Scientist: The target is a WxL domain-containing protein from Streptosporangiaceae, possibly just one domain of it: MTLTELTSSFTLTGVPRDVVTTAAPVTMRVTTNNFAGYTVTVQPTTPNLLPSIAGSTDVIPASLLEVSGPAQVGTFTPLNPGTPVVVDTKPSASASTGDVIANNYRITIPFVRPDIYRGTLNYIATTL

The starting design is an 89-residue minibinder: GEETEIILGIPVGRVKGIESDDDARKVAERAAKKQFPDATDIRVESSDKDEWRFRLELSSALDVVVSIRRDGDEFLVILSIEPREEDDD

How does it sit?

Colleague: Its first strand lies between two stretches of the target, making backbone hydrogen bonds with Ser8 through Gly14 on one side and Asp115 through Tyr123 on the other. The binder's Ile6, Leu8 and Ile10 rest against hydrophobic target residues. All structures and binding effects here are computed estimates, still needing experimental confirmation.

Scientist: Does E3N/E5D bind more tightly or more loosely than the start?

Colleague: Neither; it is predicted to bind about as well. Binder Asn3 hydrogen-bonds to target Asn122, where Glu3 only packs. Binder Asp5 trades the salt bridge with target Arg118 for a hydrogen bond to Thr120. These polar exchanges may cancel, and the start remains the current lead.

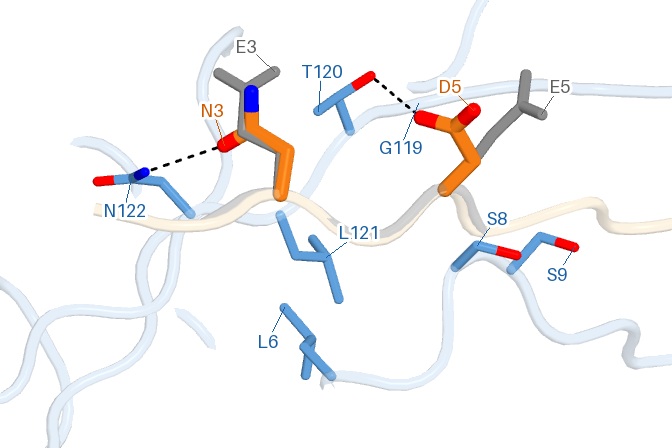
E3N/E5D near target Ser9, Thr120 and Asn122, with old side chains gray, new ones orange and target residues blue. Throughout, dashed lines are the polar contacts of just the one model drawn; the text goes by what most predictions agree on, which may be fewer bonds.

Scientist: True or false: L76M would favor binding.

Colleague: False; predicted binding is unaffected. In the binder's sixth strand, methionine touches target Thr13 just as leucine does, so either greasy side chain seems adequate.

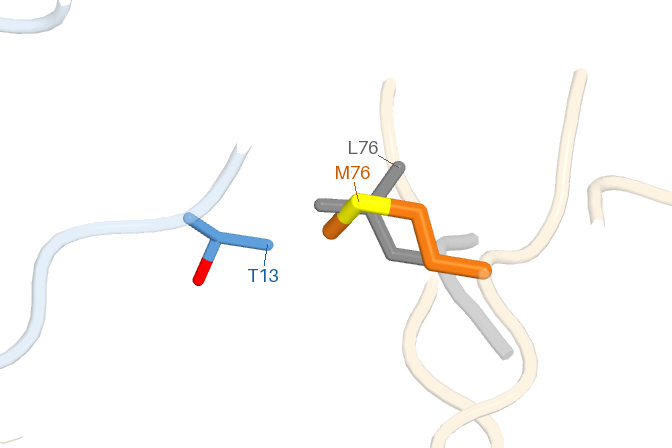
L76M beside target Thr13.

Scientist: Is I6L/I10V/R69Q/L76M a gain-of-binding variant?

Colleague: No, it is computed to be neutral. Binder Leu6 gives up packing against target Gly119 and Leu121, the smaller Val10 loses target Ile109, and Gln69 drops the hydrogen bond to target Thr13. Met76 keeps its contact. The strand's backbone pairing survives, which may explain the tolerance.

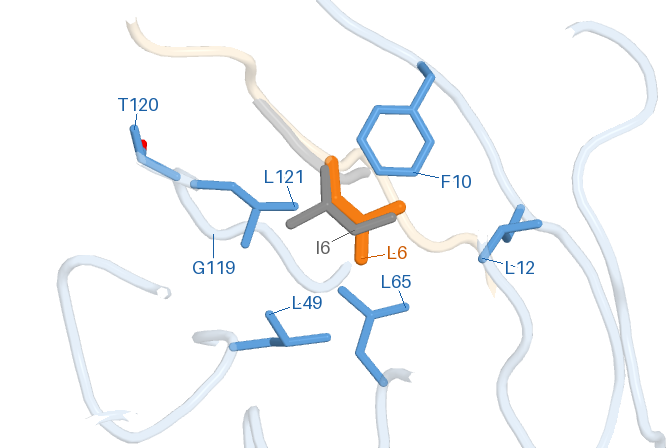
I6L among target Phe10, Leu12, Leu49 and Leu65.

Scientist: S67A: good idea or bad idea?

Colleague: Neither, really; modelled binding holds steady. This position in the binder's fifth strand has no lasting target contact with or without the hydroxyl.

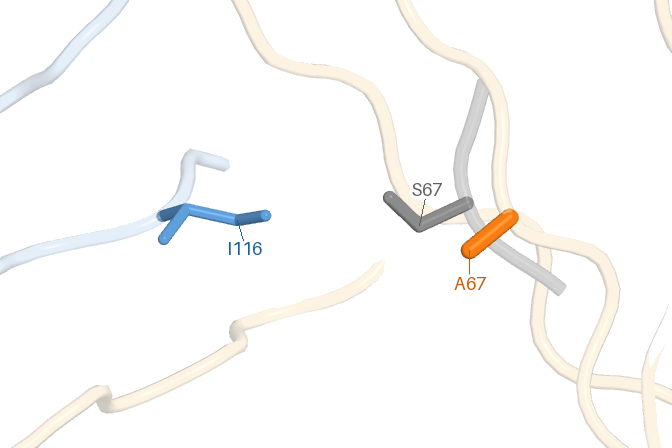
S67A with target Ile116.

Scientist: Would you expect E5Q to loosen the hold?

Colleague: No, the predicted hold is unchanged. Neutral glutamine loses the salt bridge to target Arg118 but keeps the backbone bonds to Ser8 and Phe10. As with aspartate here, that bridge appears dispensable.

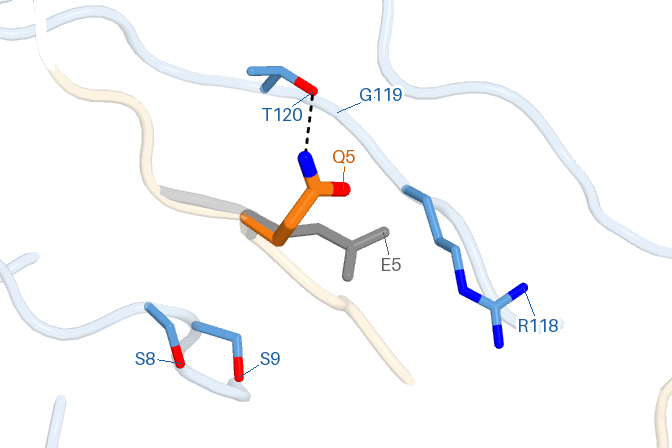
E5Q near target Ser8, Ser9 and Arg118.

Scientist: How does T4V/I10G look?

Colleague: Unremarkable, with computed binding about the same, although the pose shifts. Binder Val4 lacks the hydroxyl that bonds to the backbone of target Thr7 and Ser8, and pairs with Gly119 instead of Leu121, suggesting the strand slides. Binder Gly10 loses isoleucine's hydrophobic packing and only grazes the target. The current lead stays.

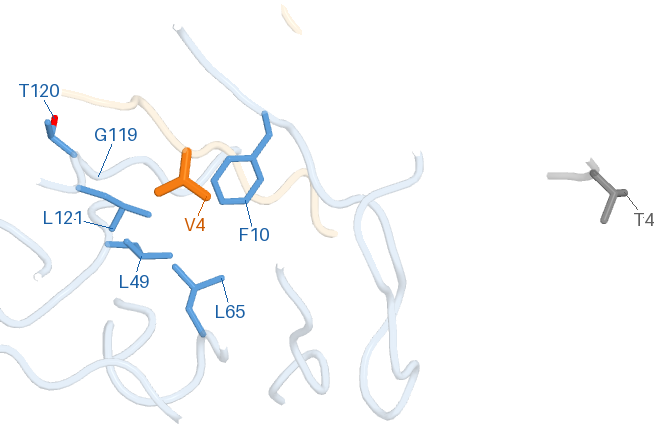
T4V near target Phe10, Gly119 and Leu121, with the old binder laid onto the new pose.

Scientist: Does P11I bind more tightly or more loosely?

Colleague: More loosely, by prediction. Binder Pro11 sits in the loop after the first strand, against target Thr13, Gly14 and Val15. With isoleucine, no reliable arrangement emerges. Proline's rigid ring may help shape the turn out of the strand.

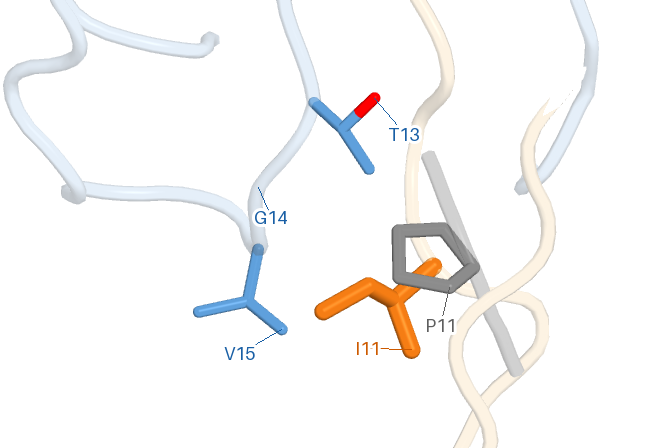
P11I beside target Thr13, Gly14 and Val15.

Scientist: True or false: L8I would favor binding.

Colleague: True in the prediction, and it becomes the current lead. Binder Ile8 keeps target Leu12, Ile60 and Ile107 but loses Leu49 and Ile109. Elsewhere, binder Ile81 gains a backbone hydrogen bond to target Ser52, while binder Ile6 loses target Leu12. The contacts don't clearly explain the gain; perhaps isoleucine's branching near the backbone suits a strand.

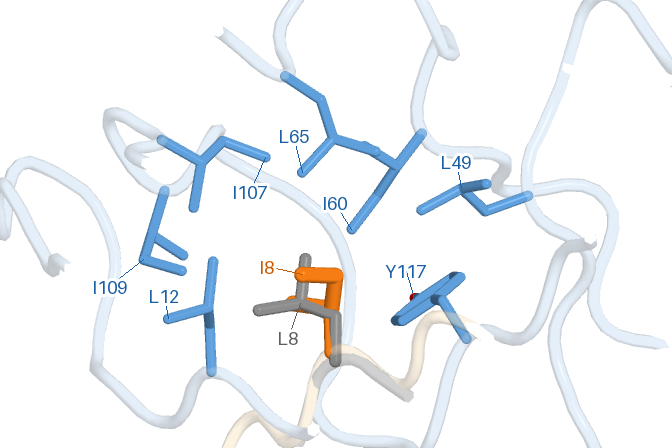
L8I among target Leu12, Leu49, Ile60, Ile107 and Ile109.

Scientist: Is I6M/I10W/F36M/I81R a gain-of-binding variant?

Colleague: No, it loses a great deal of predicted binding, and its placement becomes uncertain. In the current lead, binder Ile6 packs against target Phe10 and Leu121, binder Ile10 against target Ile109 and Tyr117, and binder Phe36 and Ile81 against target Ile53. Tryptophan may be too bulky, or arginine too polar, but no mutation can be singled out.

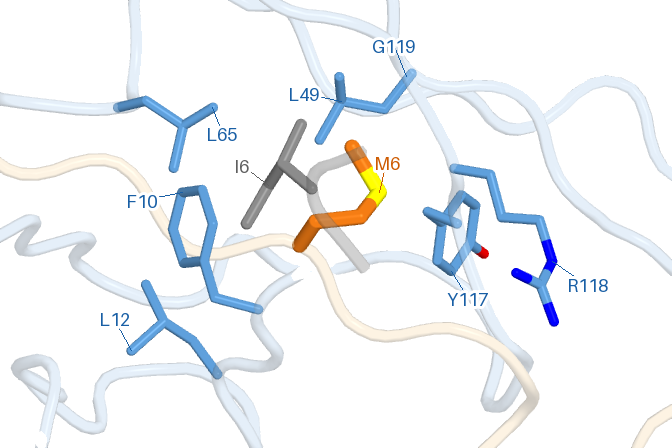
I6M near target Phe10, Leu49 and Leu65, with the variant laid onto the earlier pose.

Scientist: E2P: good idea or bad idea?

Colleague: Neither; expected affinity holds steady. Binder Pro2 retains glutamate's contacts with target Leu3 and Leu6 and the backbone bond to Tyr123, while binder Gly1 adds one to target Asn122. Proline often disrupts strands, but the very tip seems forgiving.

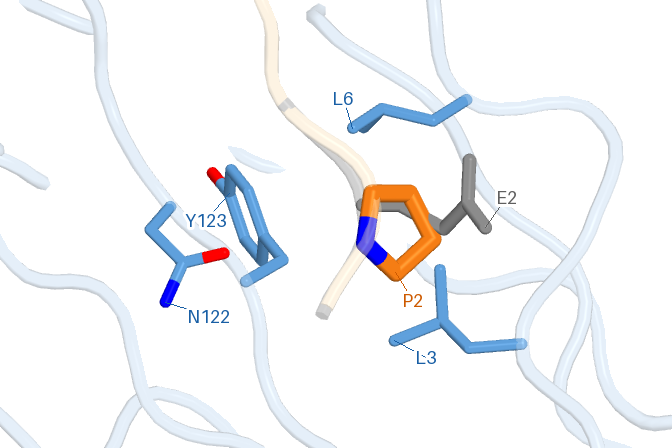
E2P near target Leu3, Leu6 and Tyr123.

Scientist: Would you expect E5I/I8R to loosen the hold?

Colleague: Yes, it loosens sharply in the model, leaving no trustworthy pose. Binder position 5 loses its bridge to target Arg118, though earlier variants tolerate that. The likelier cause is arginine at binder position 8, bringing a charge where isoleucine nestles among target Leu12, Ile60 and Ile107. Neither mutation is tested alone.

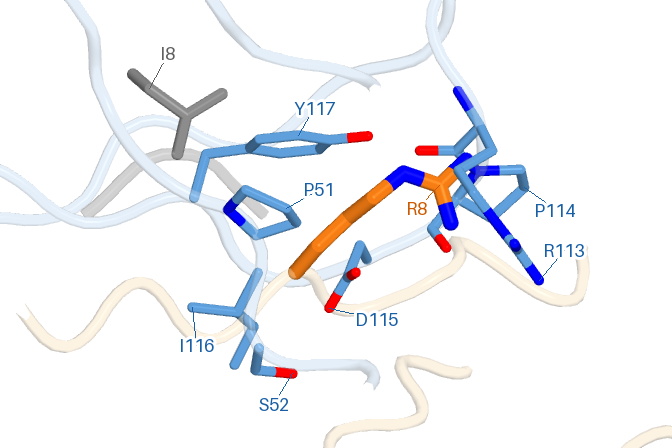
I8R near target Pro114, Asp115 and Tyr117, with the variant laid onto the earlier pose.

Scientist: How does T4Q/G9Q look?

Colleague: Very promising: predicted binding improves greatly, and both mutations join L8I in the current lead. Binder Gln4 loses the hydrogen bond to target Ser8 but keeps the one to Thr7, reaches Phe10 and Val26, and adds a hydrogen bond to Tyr123. Binder Gly9 offers only backbone bonds; Gln9 keeps them, packs against target Thr11, Thr13 and Ile116, and hydrogen-bonds to Thr13. Glutamine's length and polar tip plausibly suit both sites, though their shares can't be separated.

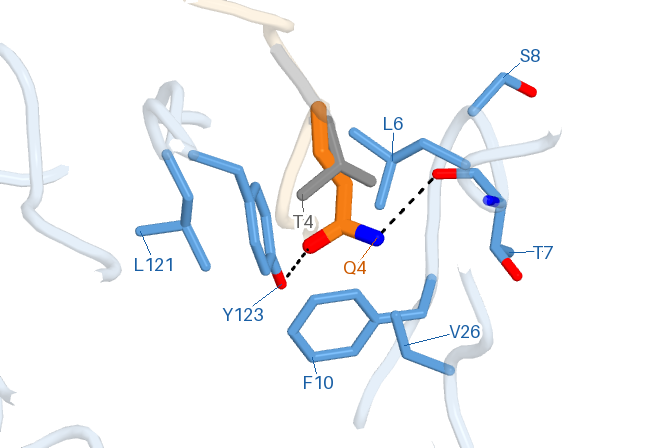
T4Q among target Thr7, Phe10, Val26 and Tyr123.

Scientist: Does E2K/I7E/S80A/I81V bind more tightly or more loosely?

Colleague: More tightly, as computed, so all four carry into the current lead. The binder's Lys2, Ala80 and Val81 keep their predecessors' contacts. Binder Glu7 turns isoleucine's packing against target Arg118 into a salt bridge, and binder Glu82 gains one too, while Glu5 loses its own. Better charge pairing around that arginine is a plausible reason, but no mutation is isolated.

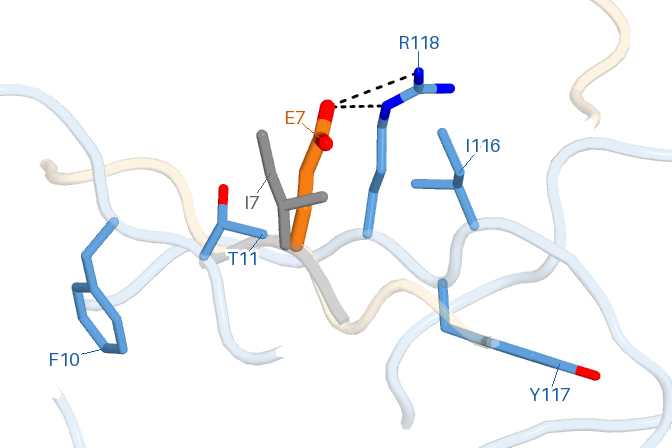
I7E near target Thr11, Ile116 and Arg118.

Scientist: True or false: E82K would favor binding.

Colleague: False; it is predicted to disfavor binding. In the binder's sixth strand, the salt bridge to target Arg118 gives way to a positive charge near that arginine, so attraction presumably becomes repulsion.

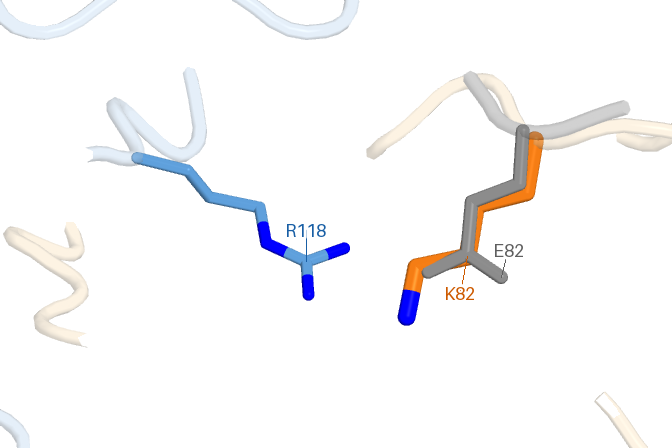
E82K beside target Arg118.

Scientist: Is E3Y a gain-of-binding variant?

Colleague: No, modelled binding is neutral. Binder Tyr3 keeps target Thr120 and also reaches Thr45 and Asn122, but covering more of this polar surface apparently adds little.

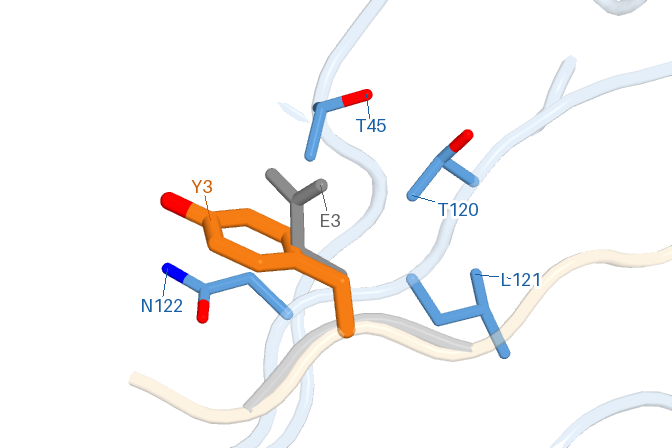
E3Y near target Thr45, Thr120 and Asn122.

Scientist: A80R: good idea or bad idea?

Colleague: Bad idea; predicted binding drops. Binder Arg80 still touches target Ile116, as alanine does, but brings positive charge close to target Arg118. That echoes E82K and again suggests repulsion.

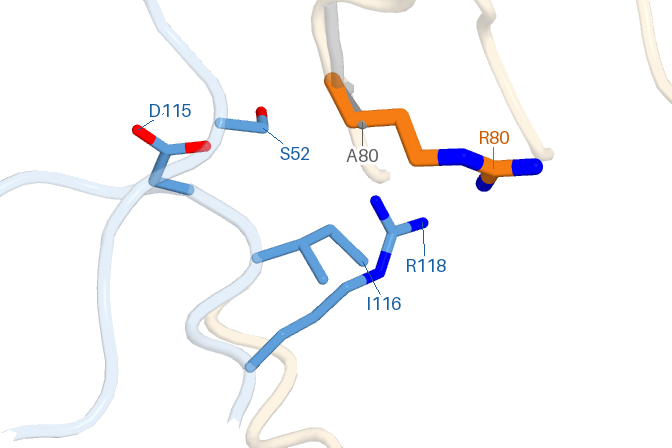
A80R near target Ile116 and Arg118.

Scientist: Would you expect I8M/Q9A/A80L/E82D to loosen the hold?

Colleague: Yes, the computed hold is much weaker. Binder Ala9 loses the hydrogen bond to target Thr13 and the packing against Thr11 and Ile116. The shorter binder Asp82 scarcely reaches target Arg118. Binder Met8 exchanges target Leu49 for Thr13 and Ile109, and binder Leu80 still touches target Ile116. The lost polar bonds are reasonable suspects, but all four mutations change together.

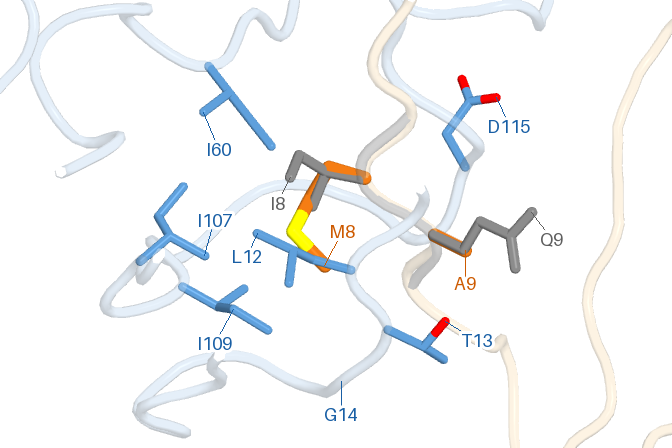
I8M and Q9A near target Leu12, Thr13, Ile60 and Ile107.

Scientist: Which design is best overall?

Colleague: The one carrying E2K/T4Q/I7E/L8I/G9Q/S80A/I81V, with a confidently modelled interface and far better predicted binding than the start.

Its sequence is: GKEQEIEIQIPVGRVKGIESDDDARKVAERAAKKQFPDATDIRVESSDKDEWRFRLELSSALDVVVSIRRDGDEFLVILAVEPREEDDD

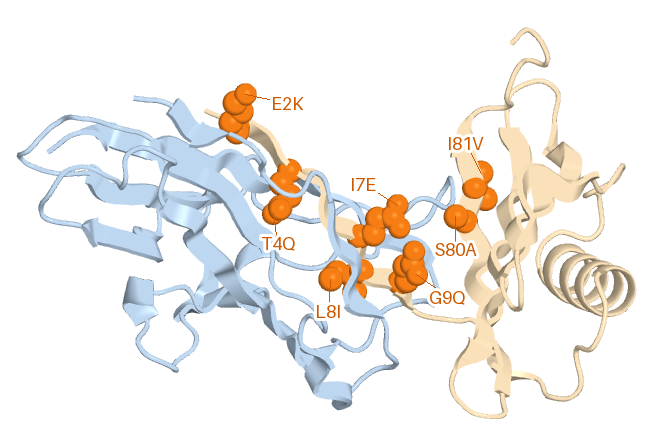
The final complex, with the target pale blue, the binder pale orange and side chains that differ from the start as orange spheres.

Scientist: So what does this target want from a binder?

Colleague: The predictions favor a strand, binder positions 2 through 10, paired by its backbone with the target on both sides. Positions 6, 8 and 10 suit aliphatic side chains facing the target's hydrophobic residues, with isoleucine preferred over leucine at 8, and proline suits the loop at 11. Glutamines at 4 and 9, favored as a pair, add packing and hydrogen bonds to target Tyr123 and Thr13. Near target Arg118, the favored arrangement is glutamate at binder positions 7 and 82, with small alanine at 80. Binder positions 2, 3, 67 and 76 tolerate the substitutions tried, and 5 accepts other polar residues.

The predictions disfavor positive charge at binder positions 80 and 82, and isoleucine in place of Pro11. On less direct evidence from combined mutations, they also argue against charge or great bulk at the hydrophobic positions, and against shortening binder Gln9 or Glu82.